Interviewer: A leucine stands out at this site, on a strand between polar side chains and a proline-rich loop. It belongs to our target, a DUF4382 domain-containing protein, possibly just one domain of it.

The target sequence: MKTFKKSILVLMAVVAVSLTSCKKDDDGGDDPQGGTGTFTAKVDGNNFSGMQGTVVARVTNSGAGQAIAISGGTEQSENLQIILTSFDGEGSYDLNFVNIGTYSFLPDPSNPDPNTVVVYSTVGTGQGNNGTLNISSYDGNTIKGTFNFTGYNLNNTSESVSVTDGQFNIEVTNQ

The starting binder, a 78-residue helical minibinder: DDLELLDKVIQEGKKIAAKALKKKTLSKKKKIKIVKIAIRFTQFANLYFLKLKKGKVTKKEFKEAMKKAKKDFEKKIQ

Computed backbone of the complex, before any changes:
């Protein structure tokens, strides 16, 4: 299945650029590489706001088309990320195992372990649509939109989180 | 510079995942399992990188943690 291979490759490639602006000193997200903008949502009713320097929208080009990662991280060691593997500008995208939303965190940030990281994803059981991302505006430089999804724990699909009121307005970077 | 370190980790993971997905006999269930393993690896890398950017770990500690995480990822995805 070419879609699974493409999703994996895009997921791993664009995740690395989600943190491009963290190299600067304080508070500013104005450097020419890495995103500036806003990325907010509610996770089970709690506010999530991407801290400056972690808010990224990055387009990756390939011979087969485009993909985009939209993400942000918090001072509480949380991350929200949405990856569209067949990005085609403005419109509505279903979130599932091909276009993937994730919410993750370190349960003990002082003792991080790849086997204990908590991850919720729209992958779920690999069936059905578990959310939507809408891009209301895209001009190649700035992307604006909304999203919502249910994320299922990678190790236990009976556990879930509800990500609601997702909003982003981000300066895009290209690869 | 710090982003280059993270990008290198993710690019290496991408190559590992691409190789695993080329196998013709992979069922849908196995492909989904591989996707979940890759998501976990990338989210851990991103979350650990936040610690580097907040000054909670050194570049040396980041590189060592990513080396361990990559080895774990390689074993799980085989």
């Amino acid at each position: 299945m070419k879609t699974f291979k493409k999703s994996i490759l895009v997921l791993m490639a664009v995740v690395a650029v989600s943190l491009t602006s963290c190299k600067k000193d304080d508070d500013g997200g104005d450097d020419p590489q890495g995103g500036t903008g806003t990325f907010t949502a509610k996770v089970d009713g709690n506010n999530f706001s991407g801290m400056q320097g972690t808010v990224v929208a990055r387009v990756t080009n390939s011979g087969a088309g485009q993909a985009i990662a939209i993400s942000g991280g918090t001072e509480q060691s949380e991350n929200l990320q949405i990856i569209l593997t067949s990005f085609d500008g403005e419109g509505s995208y279903d979130l599932n195992f091909v276009n993937i939303g994730t919410y993750s965190f370190l349960p003990d940030p002082s003792n991080p372990d790849p086997n204990t990281v908590v991850v919720y994803s729209t992958v779920g059981t690999g069936q059905g649509n578990n959310g939507t991302l809408n891009i209301s505006s895209y001009d190649g430089n700035t992307i604006k939109g909304t999203f919502n999804f249910t994320g299922y724990n990678l190790n236990n699909t009976s556990e879930s989180v509800s990500v609601t009121d997702g909003q982003f307005n981000i300066e895009v970077t290209n690869q | 510079d710090d982003l280059e370190l993270l990008d290198k980790v993710i690019q290496e993971g991408k190559k590992i995942a691409a190789k695993a997905l080329k196998k013709k006999t992979l069922s849908k269930k196995k492909k989904i399992k591989i996707v979940k393993i890759a998501i976990r690896f990338t989210q851990f890398a991103n979350l650990y990188f936040l610690k580097l950017k907040k000054g909670k770990v050194t570049k040396k500690e980041f590189k060592e943690a990513m080396k361990k995480a990559k080895k774990d990822f390689e074993k799980k995805i085989q």

Designer: That is the target's L106. All structures and outcomes here are computed, with each change judged from a predicted interface rather than measured.

Interviewer: Is L47F, in the binder's second helix, expected to enhance or reduce affinity?

Designer: It is expected to reduce it greatly. L47 nestles against the target's S77, E78, N79, S104, F105 and L106. Phenylalanine reaches target V117 but loses E78 and N79, suggesting that a rigid ring fits poorly. The starting design remains our baseline, the best so far.

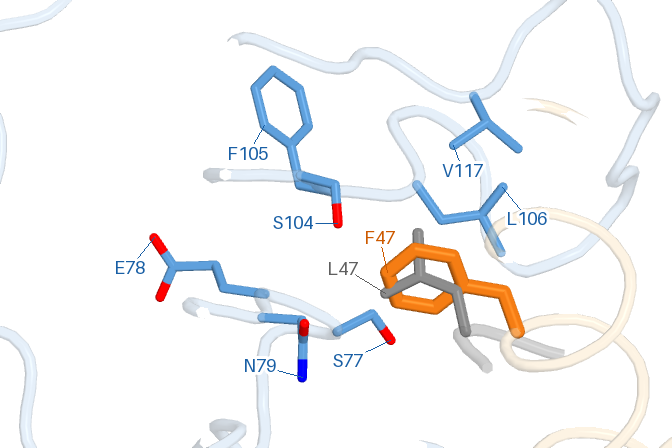
L47F near target N79, S104 and L106, with the old side chain gray, the new one orange and target residues blue. In every panel, a dashed line is a polar contact in that particular model; the text goes by what most predictions agree on, which may be fewer bonds.

Interviewer: After K51L, one turn along, does the binder attach better?

Designer: Yes, it is predicted to. Lysine hydrogen-bonds to the backbone of target P109 and touches P112, while leucine lies against L106 and P109. A nonpolar side chain probably suits this greasy patch better. K51L joins the baseline.

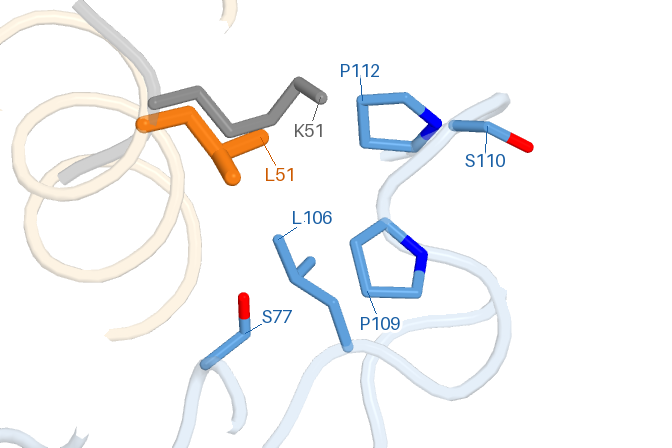
K51L beside target L106, P109 and P112.

Interviewer: Judge K23M, in a binder loop. Does binding drop?

Designer: No, predicted binding holds steady. Lysine only grazes target K5 and methionine finds no lasting partner, so little is at stake. We keep K23.

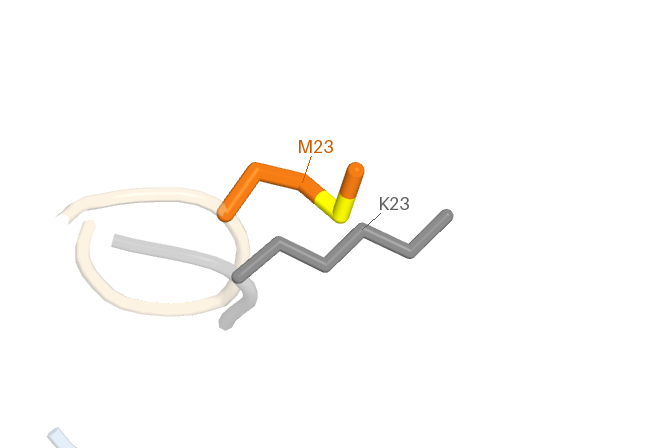
K23M, with no target residue close enough to draw.

Interviewer: Is the binder improved by T42E, in the second helix?

Designer: It appears so in the prediction. Threonine rests on the target's helical M12 and V15, whereas glutamate only brushes L11, Q81 and I83. The binder shifts, loosening its first helix from the target's helix. Binder D7 gains a salt bridge to target R58, and binder N46 a hydrogen bond to Q81. The benefit may come from this repositioning, and T42E carries forward.

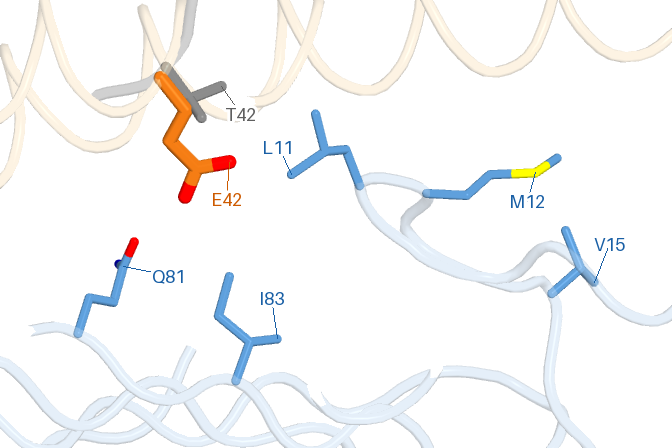
T42E among target L11, M12, V15, Q81 and I83.

Interviewer: Claim: L47W and the baseline bind about equally. True or false?

Designer: False; the variant is predicted to bind far worse. Leucine fits against target N79 and S104 through L106, but with tryptophan the binder has no reliable placement. As with phenylalanine, I infer that the site needs leucine's size and shape. L47 stays.

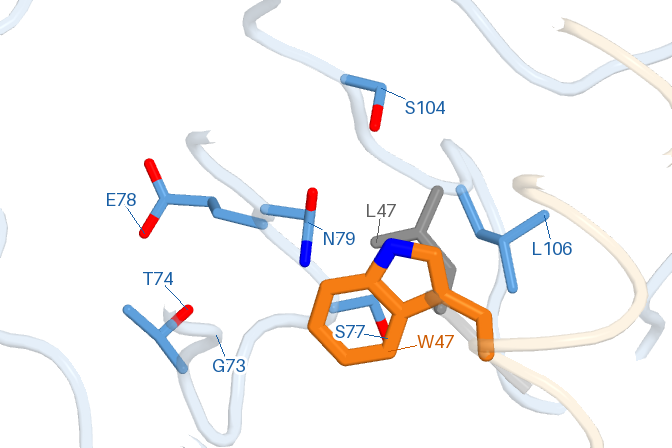
L47W near target S77, N79, S104 and L106.

Interviewer: Should D72N, in the third helix, enhance or reduce affinity?

Designer: Neither is expected. Aspartate skims target P114 and N115. Asparagine hydrogen-bonds to N115, but binder D7 loses its salt bridge, so the effects may cancel. The baseline stands.

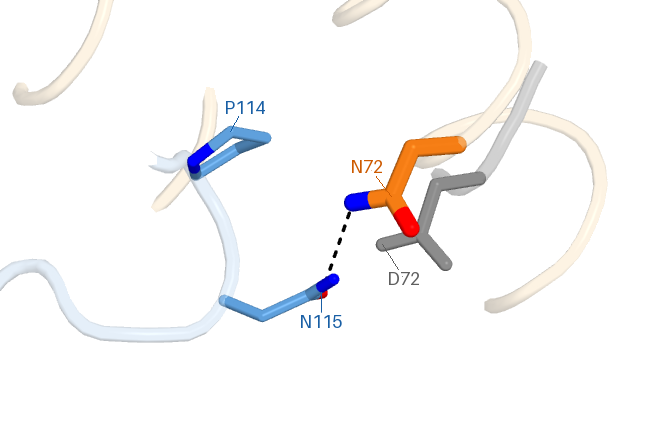
D72N beside target P114 and N115.

Interviewer: With L21Q, K24W and L50H together, does the binder attach better?

Designer: No, it is predicted to attach less well. Position 21, in the first helix, makes only glancing contact either way, and loop position 24 has no steady partner. In the second helix, L50 covers target M51, T54, G73 and S77, while histidine touches T54 and N79. Binder N46 also loses its bond to Q81. I suspect L50H, but this round cannot separate the replacements, and none is kept.

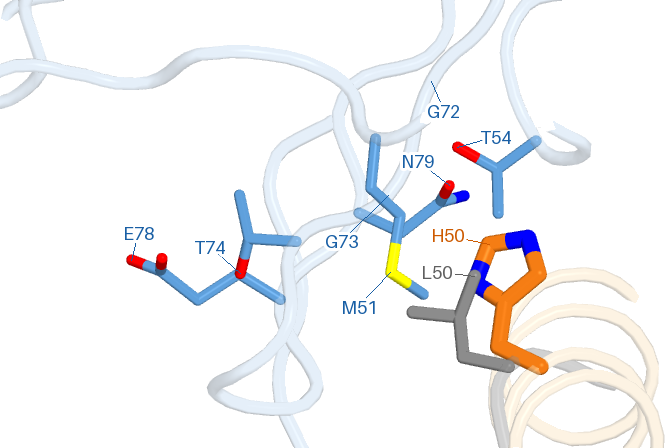
L50H near target M51, T54, G73 and N79.

Interviewer: Judge D1S with the first-helix replacements Q11D and K14R. Does binding drop?

Designer: No, predicted binding climbs. Position 1 stays free of the target. Q11 has no stable partner, but aspartate forms a salt bridge with target R58. Position 14 trades packing on target L11 for light contact with A69, Q81 and I83. The new charge pair is a plausible cause, though it is not tested alone. All three enter the baseline.

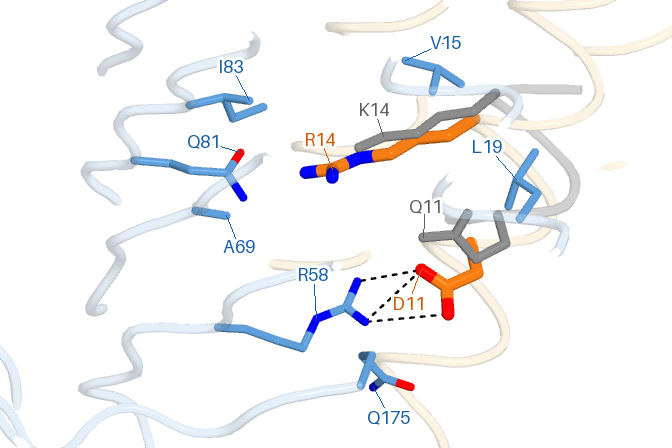
K14R and Q11D near target R58, A69, Q81 and I83.

Interviewer: Is the binder improved by D7F, in the same helix?

Designer: It appears not; predicted binding is much the same. Aspartate pairs with target R58, while the ring lies against P32, V56 and R58. Added packing may offset the lost salt bridge. We retain D7.

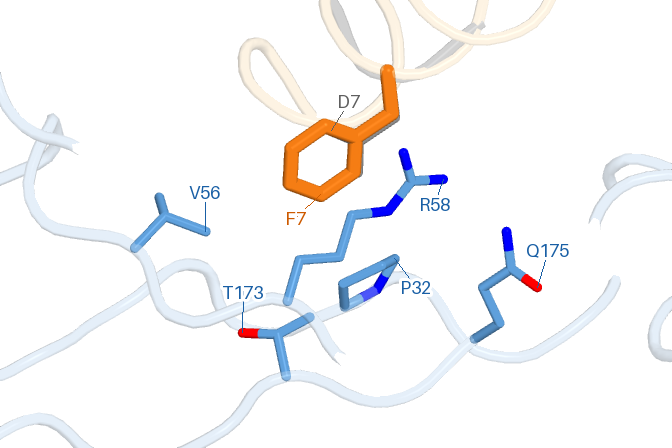
D7F beside target P32, V56 and R58.

Interviewer: Claim: a variant with V35K, R40I and L51V, all in the second helix, binds about as well as the baseline. True or false?

Designer: False; its predicted binding is worse. Position 35 leaves target L11 for I8 and a hydrogen bond to the F97 backbone. R40 hydrogen-bonds to target N155 and the V117 backbone, which isoleucine's side chain cannot do; it touches L154 instead. The shorter valine at 51 hardly reaches target L106, and binder K36 loses its hold on V123 and G124. Any of these could contribute, and the set is dropped.

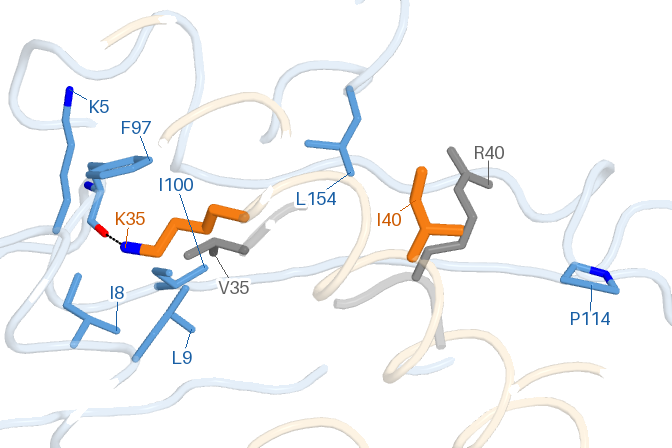
R40I and V35K with target I8, F97, I100 and L154.

Interviewer: Is K15E, in the first helix, expected to enhance or reduce affinity?

Designer: Neither, by the prediction. Lysine just brushes target V15 and glutamate has no steady contact, so the charge here seems unimportant. The baseline is unchanged.

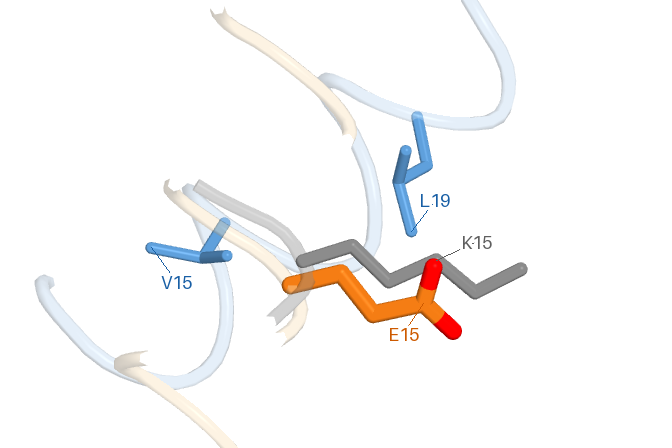
K15E near target V15 and L19.

Interviewer: After K31R, early in the second helix, does the binder attach better?

Designer: No, it is predicted to attach about as before. Lysine has no regular partner. Arginine reaches target K5, but like charges meet, perhaps offsetting the added contact. K31 remains.

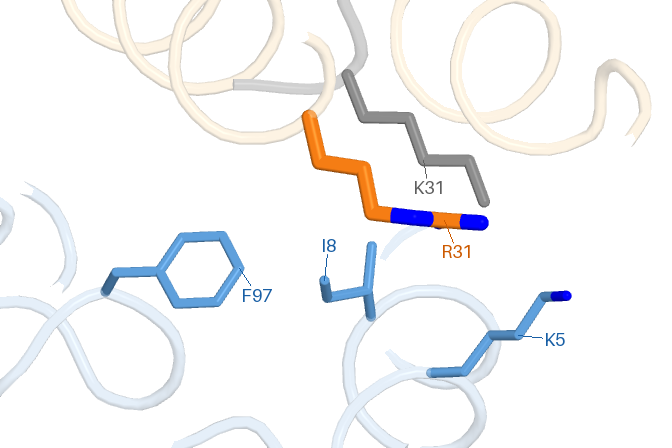
K31R near target K5, I8 and F97.

Interviewer: Judge Q43N, midway along that helix. Does binding drop?

Designer: No, it holds steady in the prediction. Glutamine hydrogen-bonds to target N79, Q81, T102 and S104. The shorter asparagine keeps the bonds to T102 and S104 and still touches V119, which apparently suffices. We stay with Q43.

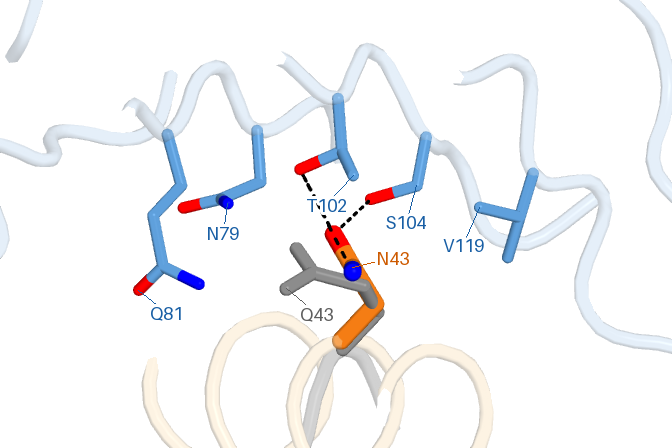
Q43N facing target N79, Q81, T102, S104 and V119.

Interviewer: Is the binder improved by K54M, farther along that helix?

Designer: It appears not; predicted binding is about level. Methionine preserves lysine's packing on target M51 and E75 but loses the hydrogen bonds to S77 and the E75 backbone. Those bonds may add little, and K54 stays.

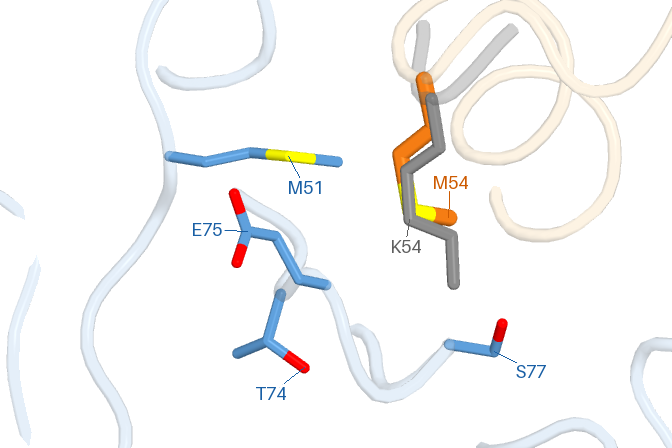
K54M beside target M51, E75 and S77.

Interviewer: Claim: the variant with R14A, F44Y and L47E binds about as well as the baseline. True or false?

Designer: False; it is predicted to bind far worse. Alanine at 14 swaps arginine's faint contacts for target L11. F44 spans target L106 and P112 through P114, while tyrosine retains only P114. Glutamate at 47 hydrogen-bonds to target S104 but loses E78, N79 and F105. Putting a charge in leucine's snug place is probably costly, though the other replacements may share the blame. None is kept.

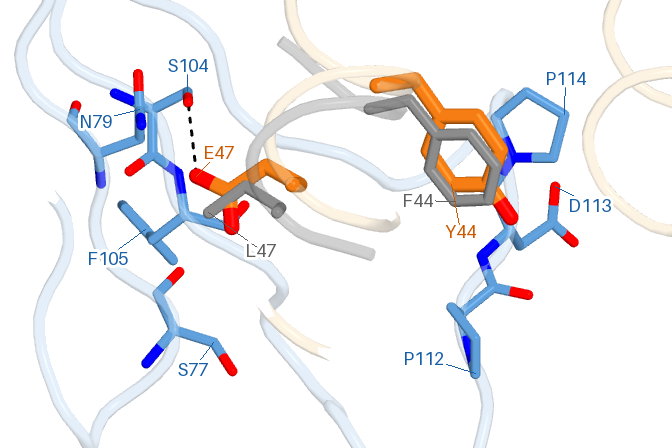
L47E and F44Y near target S104, F105, P112 and P114.

Interviewer: Which design comes out best overall?

Designer: The one carrying D1S, Q11D, K14R, T42E and K51L. It is predicted to bind far better than the start, with a confidently modelled interface.

Its sequence: SDLELLDKVIDEGRKIAAKALKKKTLSKKKKIKIVKIAIRFEQFANLYFLLLKKGKVTKKEFKEAMKKAKKDFEKKIQ

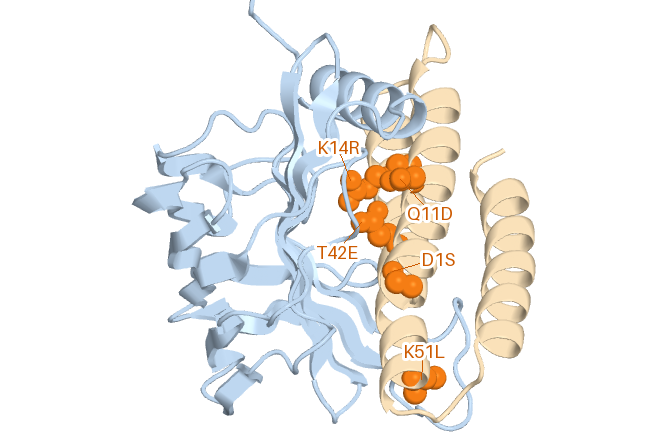
The final complex, with the target pale blue, the binder pale orange and side chains that differ from the start as orange spheres.

Interviewer: What does this target want from a binder?

Designer: The predictions favor an interface carried by the second helix, with leucines at 47 and 51 against target L106 and its surroundings. Glutamate is favored over threonine at 42, and hydrogen-bonds to target Q81 in the final model. Position 43 accepts either amide facing target T102 and S104.

Evidence from combined replacements is weaker, but supports nonpolar F44 and L50, hydrogen-bonding R40, and an aspartate at 11 facing target R58. Positions 7, 15, 23, 31, 54 and 72 tolerate the replacements tried. Above all, the predictions argue against aromatic rings at 47, and probably against a charge there too.